# Designing a minibinder for a Flavobacterium fasciclin domain

The target is a fasciclin domain-containing protein from an unclassified Flavobacterium.

Target sequence: MKPTYSFFATVCLSLFLATTTYAQKQNVLAGAAADQNTSEFAAKAREAGLAHLLSGKGSFTIFAPTNSHFNAGSAKGDALRSMVSYYIVPGKIDSAVLARDIEDGSGRAIYTSLEGGKLWAMKEGNRFVIKDEKGNTVTIKEADHYMSNGVIHQLDGVALQQ

Starting binder sequence: QRNLTPEEEKSLDRIQEKIKQIFKLAKDLTELAELIAELNAQPKPTKEIEEKVSKLLEKLKAQQ

Backbone model:
């Protein structure tokens, strides 16, 4: 029956269109939550009330600590938001931008976090290193996890401190 | 439709005030993120943008 072919083709096309819609990239917070290595940071960012911001307009760069190196302790409310916000840098700063800004800054790039404290980026060999306001240095283990509204760089090492 | 008790009315007022505070915080954080993104895009940030960021950060910290 010819209507059967038309119906089947229509259903298949509709399913194809639906699946392509579901394949859209997640925002930076959802991406961090979906990765087993950064899920605790993402949970604390939600608890801190940052989900609306990180799902909204603009672009964000998250320097995401791994679960083994991130401990929010008993921090809550404004203190938790401040702690989490230090890992979040407004703007889209992928590895190409990092490299350019480091070169333009004579070996060091400076970024302002959502918390207001600064982070310093530099290269050590073939890897990028992030320095916090306490002087701790952390290597970017996995760079350029692109999301719908920015990029996630996974850190390897100690937590960033302001 | 029944009338609210005095306790229910006070609870509703507190909830409404908390909702207003949440929206105000969300708006201020959005503005802050936009300003900091502009700051981070500049190789040598202007004093104007640095002052806007500093002022908004002070405003947010005073509300804590």
């Amino acid at each position: 029956m010819k209507p059967t072919y038309s119906f089947f083709a229509t259903v298949c096309l509709s399913l194809f269109l639906a699946t392509t819609t579901y394949a859209q990239k997640q925002n930076v917070l959802a991406g961090a939550a979906a990765d087993q290595n950064t899920s605790e940071f993402a949970a604390k960012a939600r608890e801190a009330g940052l989900a609306h911001l990180l799902s909204g307009k603009g672009s964000f760069t998250i320097f995401a600590p791994t679960n083994s190196h991130f401990n929010a302790g008993s921090a809550k409310g404004d203190a938790l938001r401040s702690m989490v916000s230090y890992y979040i840098v407004p703007g889209k700063i992928d590895s190409a931008v990092l490299a350019r800004d480091i070169e333009d800054g004579s070996g060091r790039a400076i970024y302002t976090s959502l918390e207001g404290g600064k982070l310093w980026a530099m290269k050590e060999g073939n890897r990028f290193v992030i320095k916090d306001e306490k002087g701790n240095t952390v290597t970017i283990k996995e760079a350029d996890h692109y999301m719908s509204n920015g990029v996630i760089h996974q850190l390897d090492g100690v937590a960033l401190q302001q | 439709q029944r009338n609210l008790t005095p306790e229910e009315e006070k609870s509703l007022d507190r909830i409404q005030e908390k909702i207003k505070q949440i929206f105000k915080l969300a708006k201020d954080l959005t503005e802050l993120a936009e300003l900091i993104a502009e700051l981070n895009a500049q190789p040598k940030p202007t004093k104007e943008i640095e002052e806007k960021v500093s002022k908004l950060l002070e405003k947010l910290k005073a509300q804590q």

All structures and effects on binding described here are computed predictions, not measurements.

## Candidate 1

The starting design, the current lead, receives Leu32→Met and Leu57→Val. Leu32, in helix 2, rests against the target's Leu114, and Leu57, in helix 3, against its Gly116. With these changes, affinity will probably decrease.

Both new residues keep the same partners. Flexible methionine or shorter valine may fit less snugly, but the contacts do not reveal the cause.

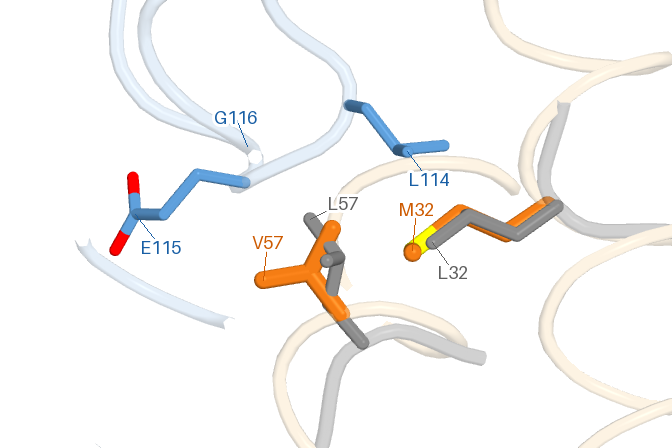
Leu32→Met and Leu57→Val near target Leu114, Glu115 and Gly116, with old side chains gray, new ones orange and target residues blue. Throughout, dashed lines are the polar contacts of just the one model drawn; the text goes by what most predictions agree on, which may be fewer bonds.

## Candidate 2

The changes are Ile36→Leu and Leu57→Phe. Ile36, in helix 2, lies against the target's Pro90, Thr112 and Leu114, while Leu57 meets its Gly116. If both are made, binding is likely to be poorer.

Leu36 keeps all three partners, Phe57 adds target Leu114 and Glu115, and the binder's Leu29 reaches target Leu53. Extra contacts evidently need not mean a better fit, and side-chain shape may matter more.

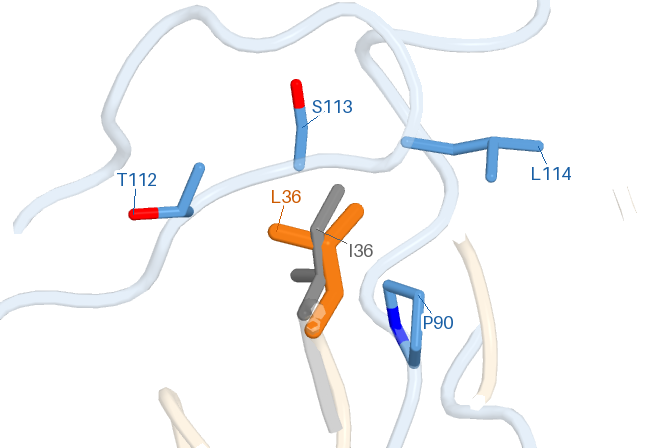
Ile36→Leu beside target Pro90, Thr112, Ser113 and Leu114.

## Candidate 3

Ala33→Leu is paired with Leu57→Met. Ala33, in helix 2, nestles against the target's Phe60 and Pro90, and Leu57 against its Gly116. This variant is predicted to bind much more weakly.

Met57 keeps its partner. Leu33 touches target Leu53, Phe60 and Leu114 but leaves Pro90. Although the binder's Leu29 gains target Leu53, its Leu25, Ile36 and Leu39 lose target Arg81, Leu114 and Thr112, respectively. The bulkier residue at 33 may wedge the surfaces apart.

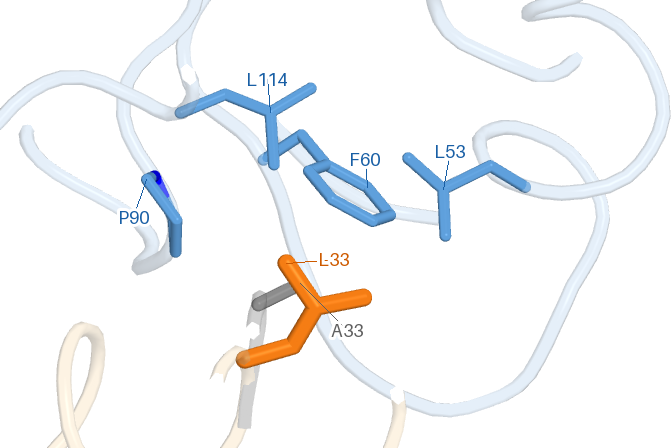
Ala33→Leu among target Leu53, Phe60, Pro90 and Leu114.

## Candidate 4

This candidate combines Asn40→Gln and Lys61→Gln. Asn40, in helix 2, hydrogen-bonds to the backbone of target Pro90 and Thr112 and leans on Tyr111. Lys61, in helix 3, grazes target Glu115. With these changes, affinity will probably fall sharply.

No reliable binding arrangement emerges. Glutamine's extra carbon could misplace the amide at 40, though losing the positive charge at 61 may also matter.

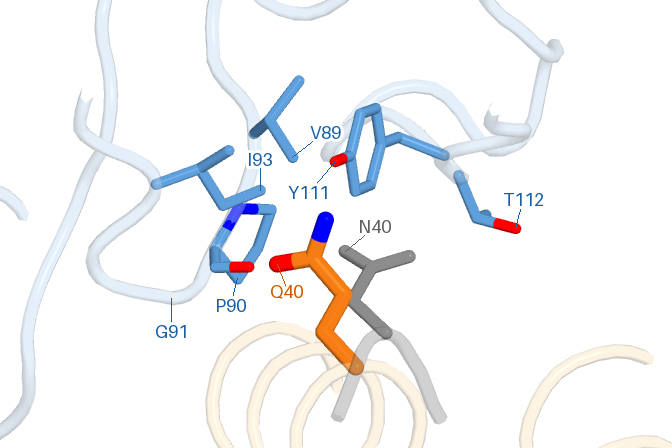
Asn40→Gln, overlaid on the earlier design's pose, near target Pro90, Tyr111 and Thr112.

## Candidate 5

Two changes fall in helix 3: Lys47→Glu and Leu57→Met. Lys47 has no lasting contact with the target, whereas Leu57 touches its Gly116. If these are made, binding is likely to be weaker.

Glu47 also stays clear, and Met57 adds target Glu115, so the contacts offer no explanation. Candidate 3 shares Met57 and fares worse still, which hints that Leu33 carries a cost of its own.

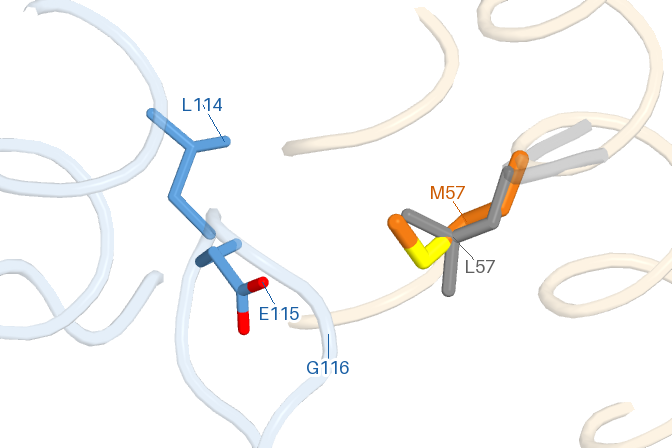
Leu57→Met beside target Leu114, Glu115 and Gly116.

## Candidate 6

Ser11→Gln accompanies Lys61→Glu. Ser11, in helix 1, makes no consistent target contact, and Lys61 only brushes the target's Glu115. The variant is predicted to bind far less well.

It cannot be placed on the target with confidence. A negative charge at 61 could repel target Glu115, although a contribution from Gln11 cannot be excluded.

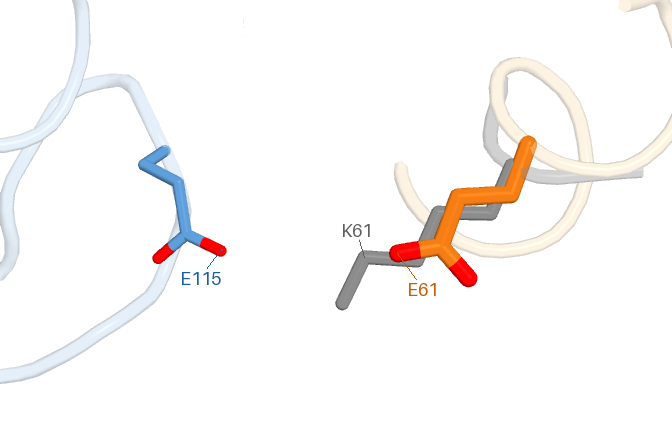
Lys61→Glu, overlaid on the earlier design's pose, near target Glu115.

## Candidate 7

Helix 2 receives Thr30→Tyr and Ile36→Met. Thr30 skims the target's Leu53, and Ile36 sits against its Pro90, Thr112 and Leu114. With this pair, affinity will probably drop steeply.

The complex has no dependable arrangement. Methionine may lack the compact, branched shape that suits position 36, or the large tyrosine may crowd the target.

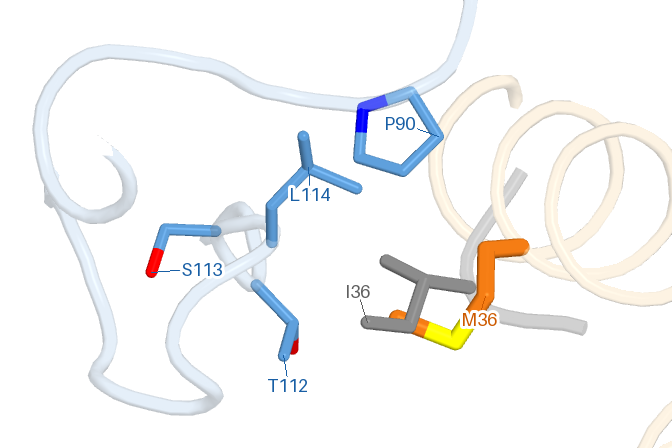
Ile36→Met beside target Pro90, Thr112, Ser113 and Leu114.

## Candidate 8

Ala26→Gln and Gln64→Met both alter loop residues. Ala26 lightly touches the target's His52, and Gln64 rests on its Asp78. If both are made, binding is likely to be comparable.

Gln26 lies against target His52 and hydrogen-bonds to the backbone of Gly49, while Met64 retains target Asp78. An exposed hydrogen bond may gain little because it replaces one with water. The current lead stands.

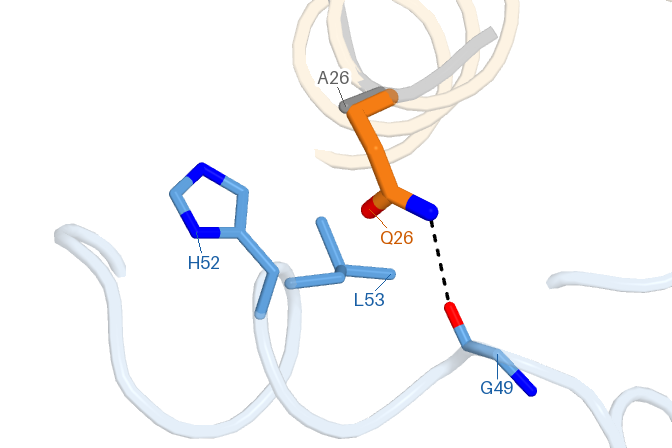
Ala26→Gln near target Gly49, His52 and Leu53.

## Candidate 9

The changes are Ile36→Val and Lys61→Met. Ile36 spans the target's Pro90, Thr112 and Leu114, and Lys61 is just within reach of its Glu115. This variant is predicted to bind much more poorly.

Its placement is uncertain. Valine keeps isoleucine's branching but is one carbon smaller and may leave a gap. However, all three replacements of Lys61 accompany large predicted losses, so that charge may matter despite its faint contact.

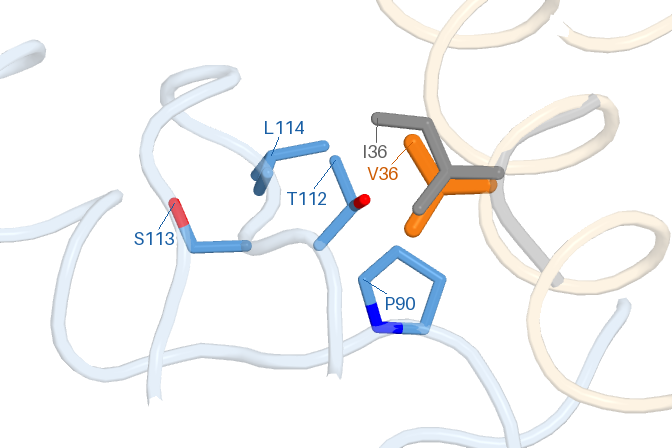
Ile36→Val, overlaid on the earlier design's pose, beside target Pro90, Thr112, Ser113 and Leu114.

## Candidate 10

Ala26→Gln returns, now with Ile36→Arg. Ala26 borders the target's His52, while Ile36 covers its Pro90, Thr112 and Leu114. With these changes, affinity will probably decrease greatly.

No convincing complex forms in the prediction. Since Gln26 is tolerated in candidate 8, arginine is the likelier cause: it brings a long, charged side chain to a largely nonpolar patch.

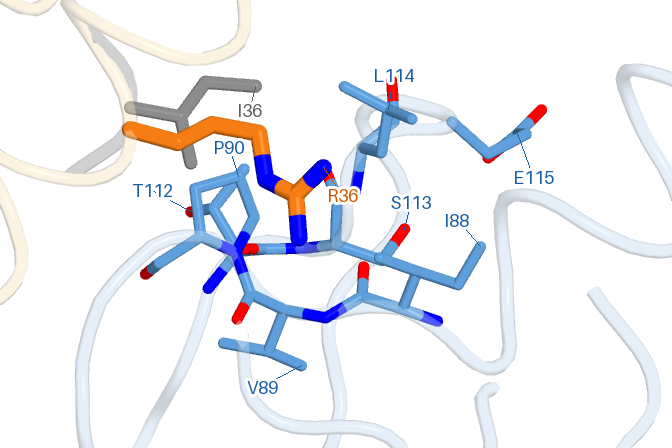
Ile36→Arg, overlaid on the earlier design's pose, near target Pro90, Thr112, Leu114 and their neighbors.

## Candidate 11

This candidate introduces Leu32→Lys and Gln64→Lys. Leu32 contacts the target's Leu114, and Gln64 its Asp78. If both are made, binding is likely to be far poorer.

The binder shifts, leaving Lys32 scarcely touching target Leu114 and Lys64 without a steady partner. Its Leu29 gains target Leu53, but Leu25, Leu39 and Leu57 lose their target contacts. A charged residue at 32 probably makes a poor partner for the target's leucine.

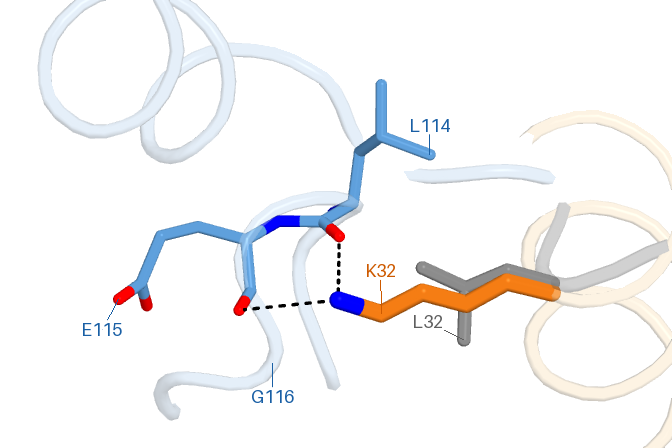
Leu32→Lys near target Leu114, Glu115 and Gly116.

## Candidate 12

Leu32→Phe is combined with Asn40→Met. Leu32 meets the target's Leu114, and Asn40 bonds to the backbone of its Pro90 and Thr112 while touching Tyr111. The variant is predicted to bind better and becomes the current lead.

Phe32 stays on target Leu114, and Met40 trades the hydrogen bonds for packing against target Val89, Tyr111 and Thr112. The binder also repositions. Its Gln1 forms a backbone hydrogen bond with target Ile110 and its Arg2 a salt bridge with target Asp101, while Leu25, Leu57 and Gln64 lose their contacts. The broad aromatic ring may favor this placement, but neither change is tested alone.

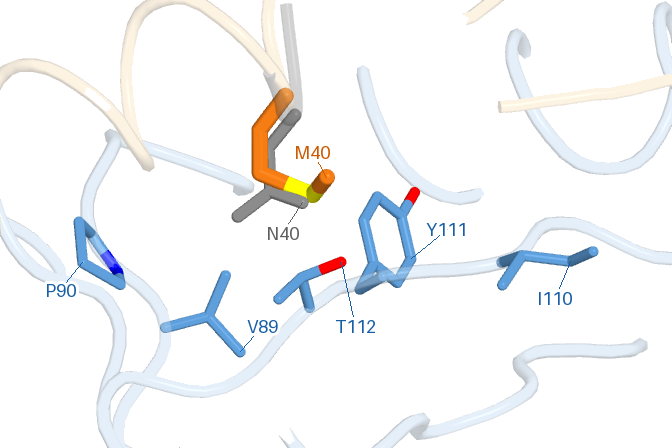
Asn40→Met beside target Val89, Pro90, Ile110, Tyr111 and Thr112.

## Candidate 13

The current lead receives Leu29→Ala and the reversal Met40→Asn, both in helix 2. Leu29 now touches the target's Leu53 and Arg81, and Met40 its Val89, Tyr111 and Thr112. With these changes, affinity will probably increase, and this candidate becomes the current lead, retaining Phe32.

Ala29 keeps only target Leu53. Asn40 recovers its hydrogen bonds to the backbone of target Pro90 and Thr112 and rests on Tyr111. The restored bonds, reduced crowding at 29, or both may explain the gain, which does not require Met40.

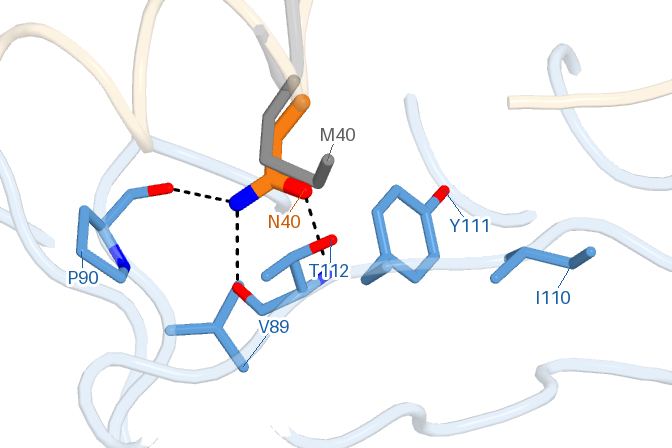
Met40→Asn beside target Val89, Pro90, Ile110, Tyr111 and Thr112.

## Candidate 14

Arg2→Gln and Lys27→Asp alter loop positions. Arg2 forms salt bridges with the target's Asp101 and Asp104 and touches Gly105, but lies near its positively charged Arg100. Lys27 has no steady partner. If both changes are made, binding is likely to be similar, so the current lead remains.

Gln2 touches only target Asp104 and Gly105, and Asp27 stays free. Relief from repulsion may offset the lost salt bridges.

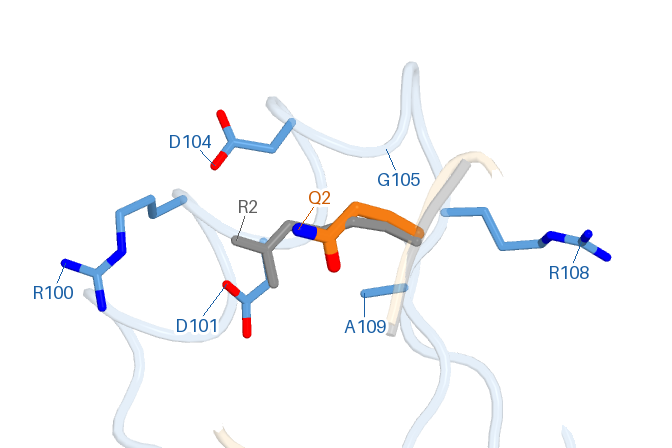
Arg2→Gln near target Arg100, Asp101, Asp104 and Gly105.

## Candidate 15

The changes are Arg2→Ala and Ala37→Met. Arg2 pairs with the target's Asp101 and Asp104, and Ala37, in helix 2, touches its Pro90. This variant is predicted to bind about equally well and is not carried forward.

Ala2 retains only target Gly105. Met37 adds target Gly91, while the binder's Ala33 loses target Pro90. Again the salt bridges appear dispensable, and position 37 seems to have room for a longer side chain.

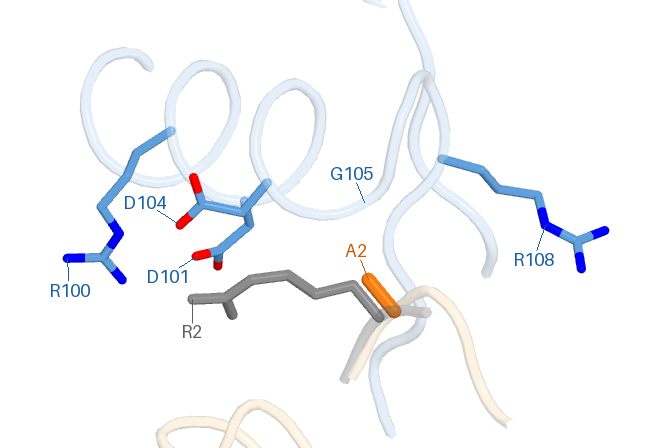
Arg2→Ala near target Arg100, Asp101, Asp104, Gly105 and Arg108.

## Candidate 16

Helix 2 receives Glu34→Asn and Asn40→Asp. Glu34 forms a salt bridge with the target's Lys57, and Asn40 bonds to the backbone of its Pro90 and Thr112. With these changes, affinity will probably fall substantially.

The binder has no trustworthy placement. Aspartate resembles asparagine in shape but cannot normally donate a side-chain hydrogen bond, and its charge would be costlier to bury than neutral asparagine or methionine. Losing the salt bridge at 34 may also contribute.

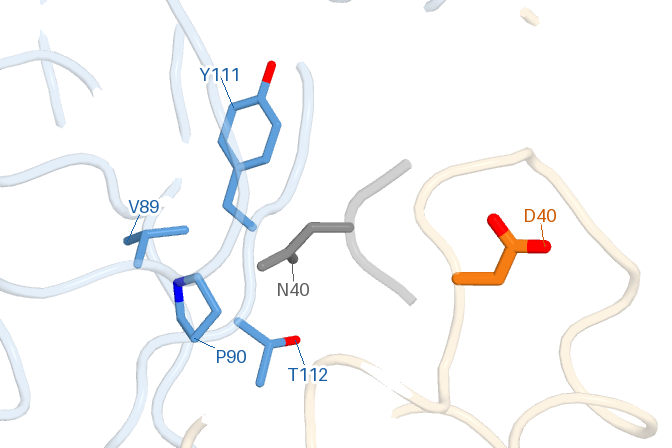
Asn40→Asp, overlaid on the earlier design's pose, beside target Val89, Pro90, Tyr111 and Thr112.

## Candidate 17

Gln1→Tyr is paired with Phe23→Asn. Gln1, in the opening loop, makes a backbone hydrogen bond with the target's Ile110. Phe23, in helix 1, lies among target Arg81, Ser82, Ser85, Leu114 and Glu115, and its backbone bonds to Arg81. If both changes are made, binding is likely to be much weaker.

Tyr1 preserves its backbone bond, but Asn23 only skims target Arg81, Ser85, Leu114 and Glu115. The binder's Gln16 gains target Gly116, and its Arg2 loses the salt bridge to target Asp104. Removing the ring at 23 is the likelier cause, as small, polar asparagine cannot fill the same space.

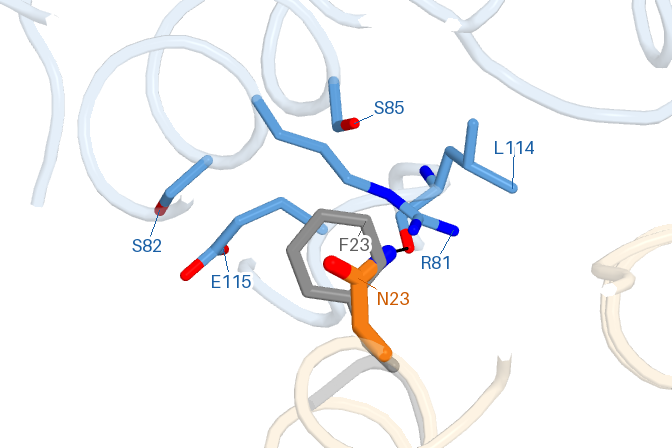
Phe23→Asn among target Arg81, Ser82, Ser85, Leu114 and Glu115.

## What the target favors

Candidate 13 is the best design overall. It differs from the start by Leu29→Ala and Leu32→Phe, and has a confidently modelled interface and better predicted binding.

Final binder sequence: QRNLTPEEEKSLDRIQEKIKQIFKLAKDATEFAELIAELNAQPKPTKEIEEKVSKLLEKLKAQQ

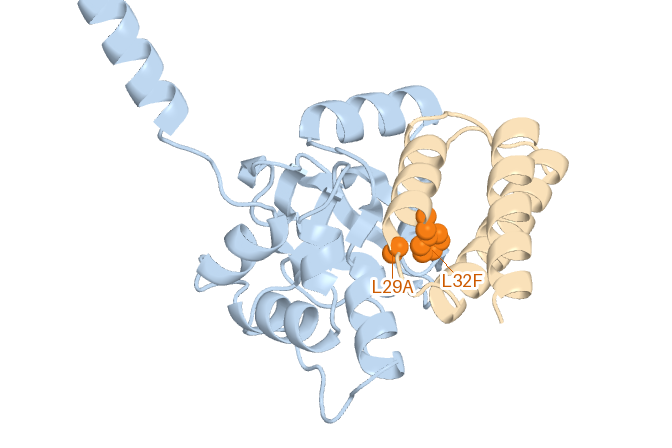
The final complex, with the target pale blue, the binder pale orange and side chains that differ from the start as orange spheres.

Because every candidate carries two changes, preferences at single positions are inferences. The predictions favor close nonpolar packing around the target's Pro90, Thr112 and Leu114. On the binder, this means isoleucine at 36, aromatic rings at 23 and 32, and small residues at 29 and 33. Asparagine at 40 suits the backbone of target Pro90 and Thr112, though methionine is tolerated.

Around this core, the binder's Glu34 pairs with target Lys57. Helix 1 adds a salt bridge from Asp13 to target Lys118 and hydrogen bonds from Gln16 to target Thr112 and Lys118, although neither binder residue is varied. Positions 2 and 37 appear permissive, as do 26 and 64 in the starting design.

The predictions disfavor charge at binder positions 32, 36 and 40, glutamine at 40, bulk at 33 and a small polar residue at 23. They also favor leaving Ile36, Leu57 and Lys61 in place, since every candidate that replaces one of them is expected to bind less well.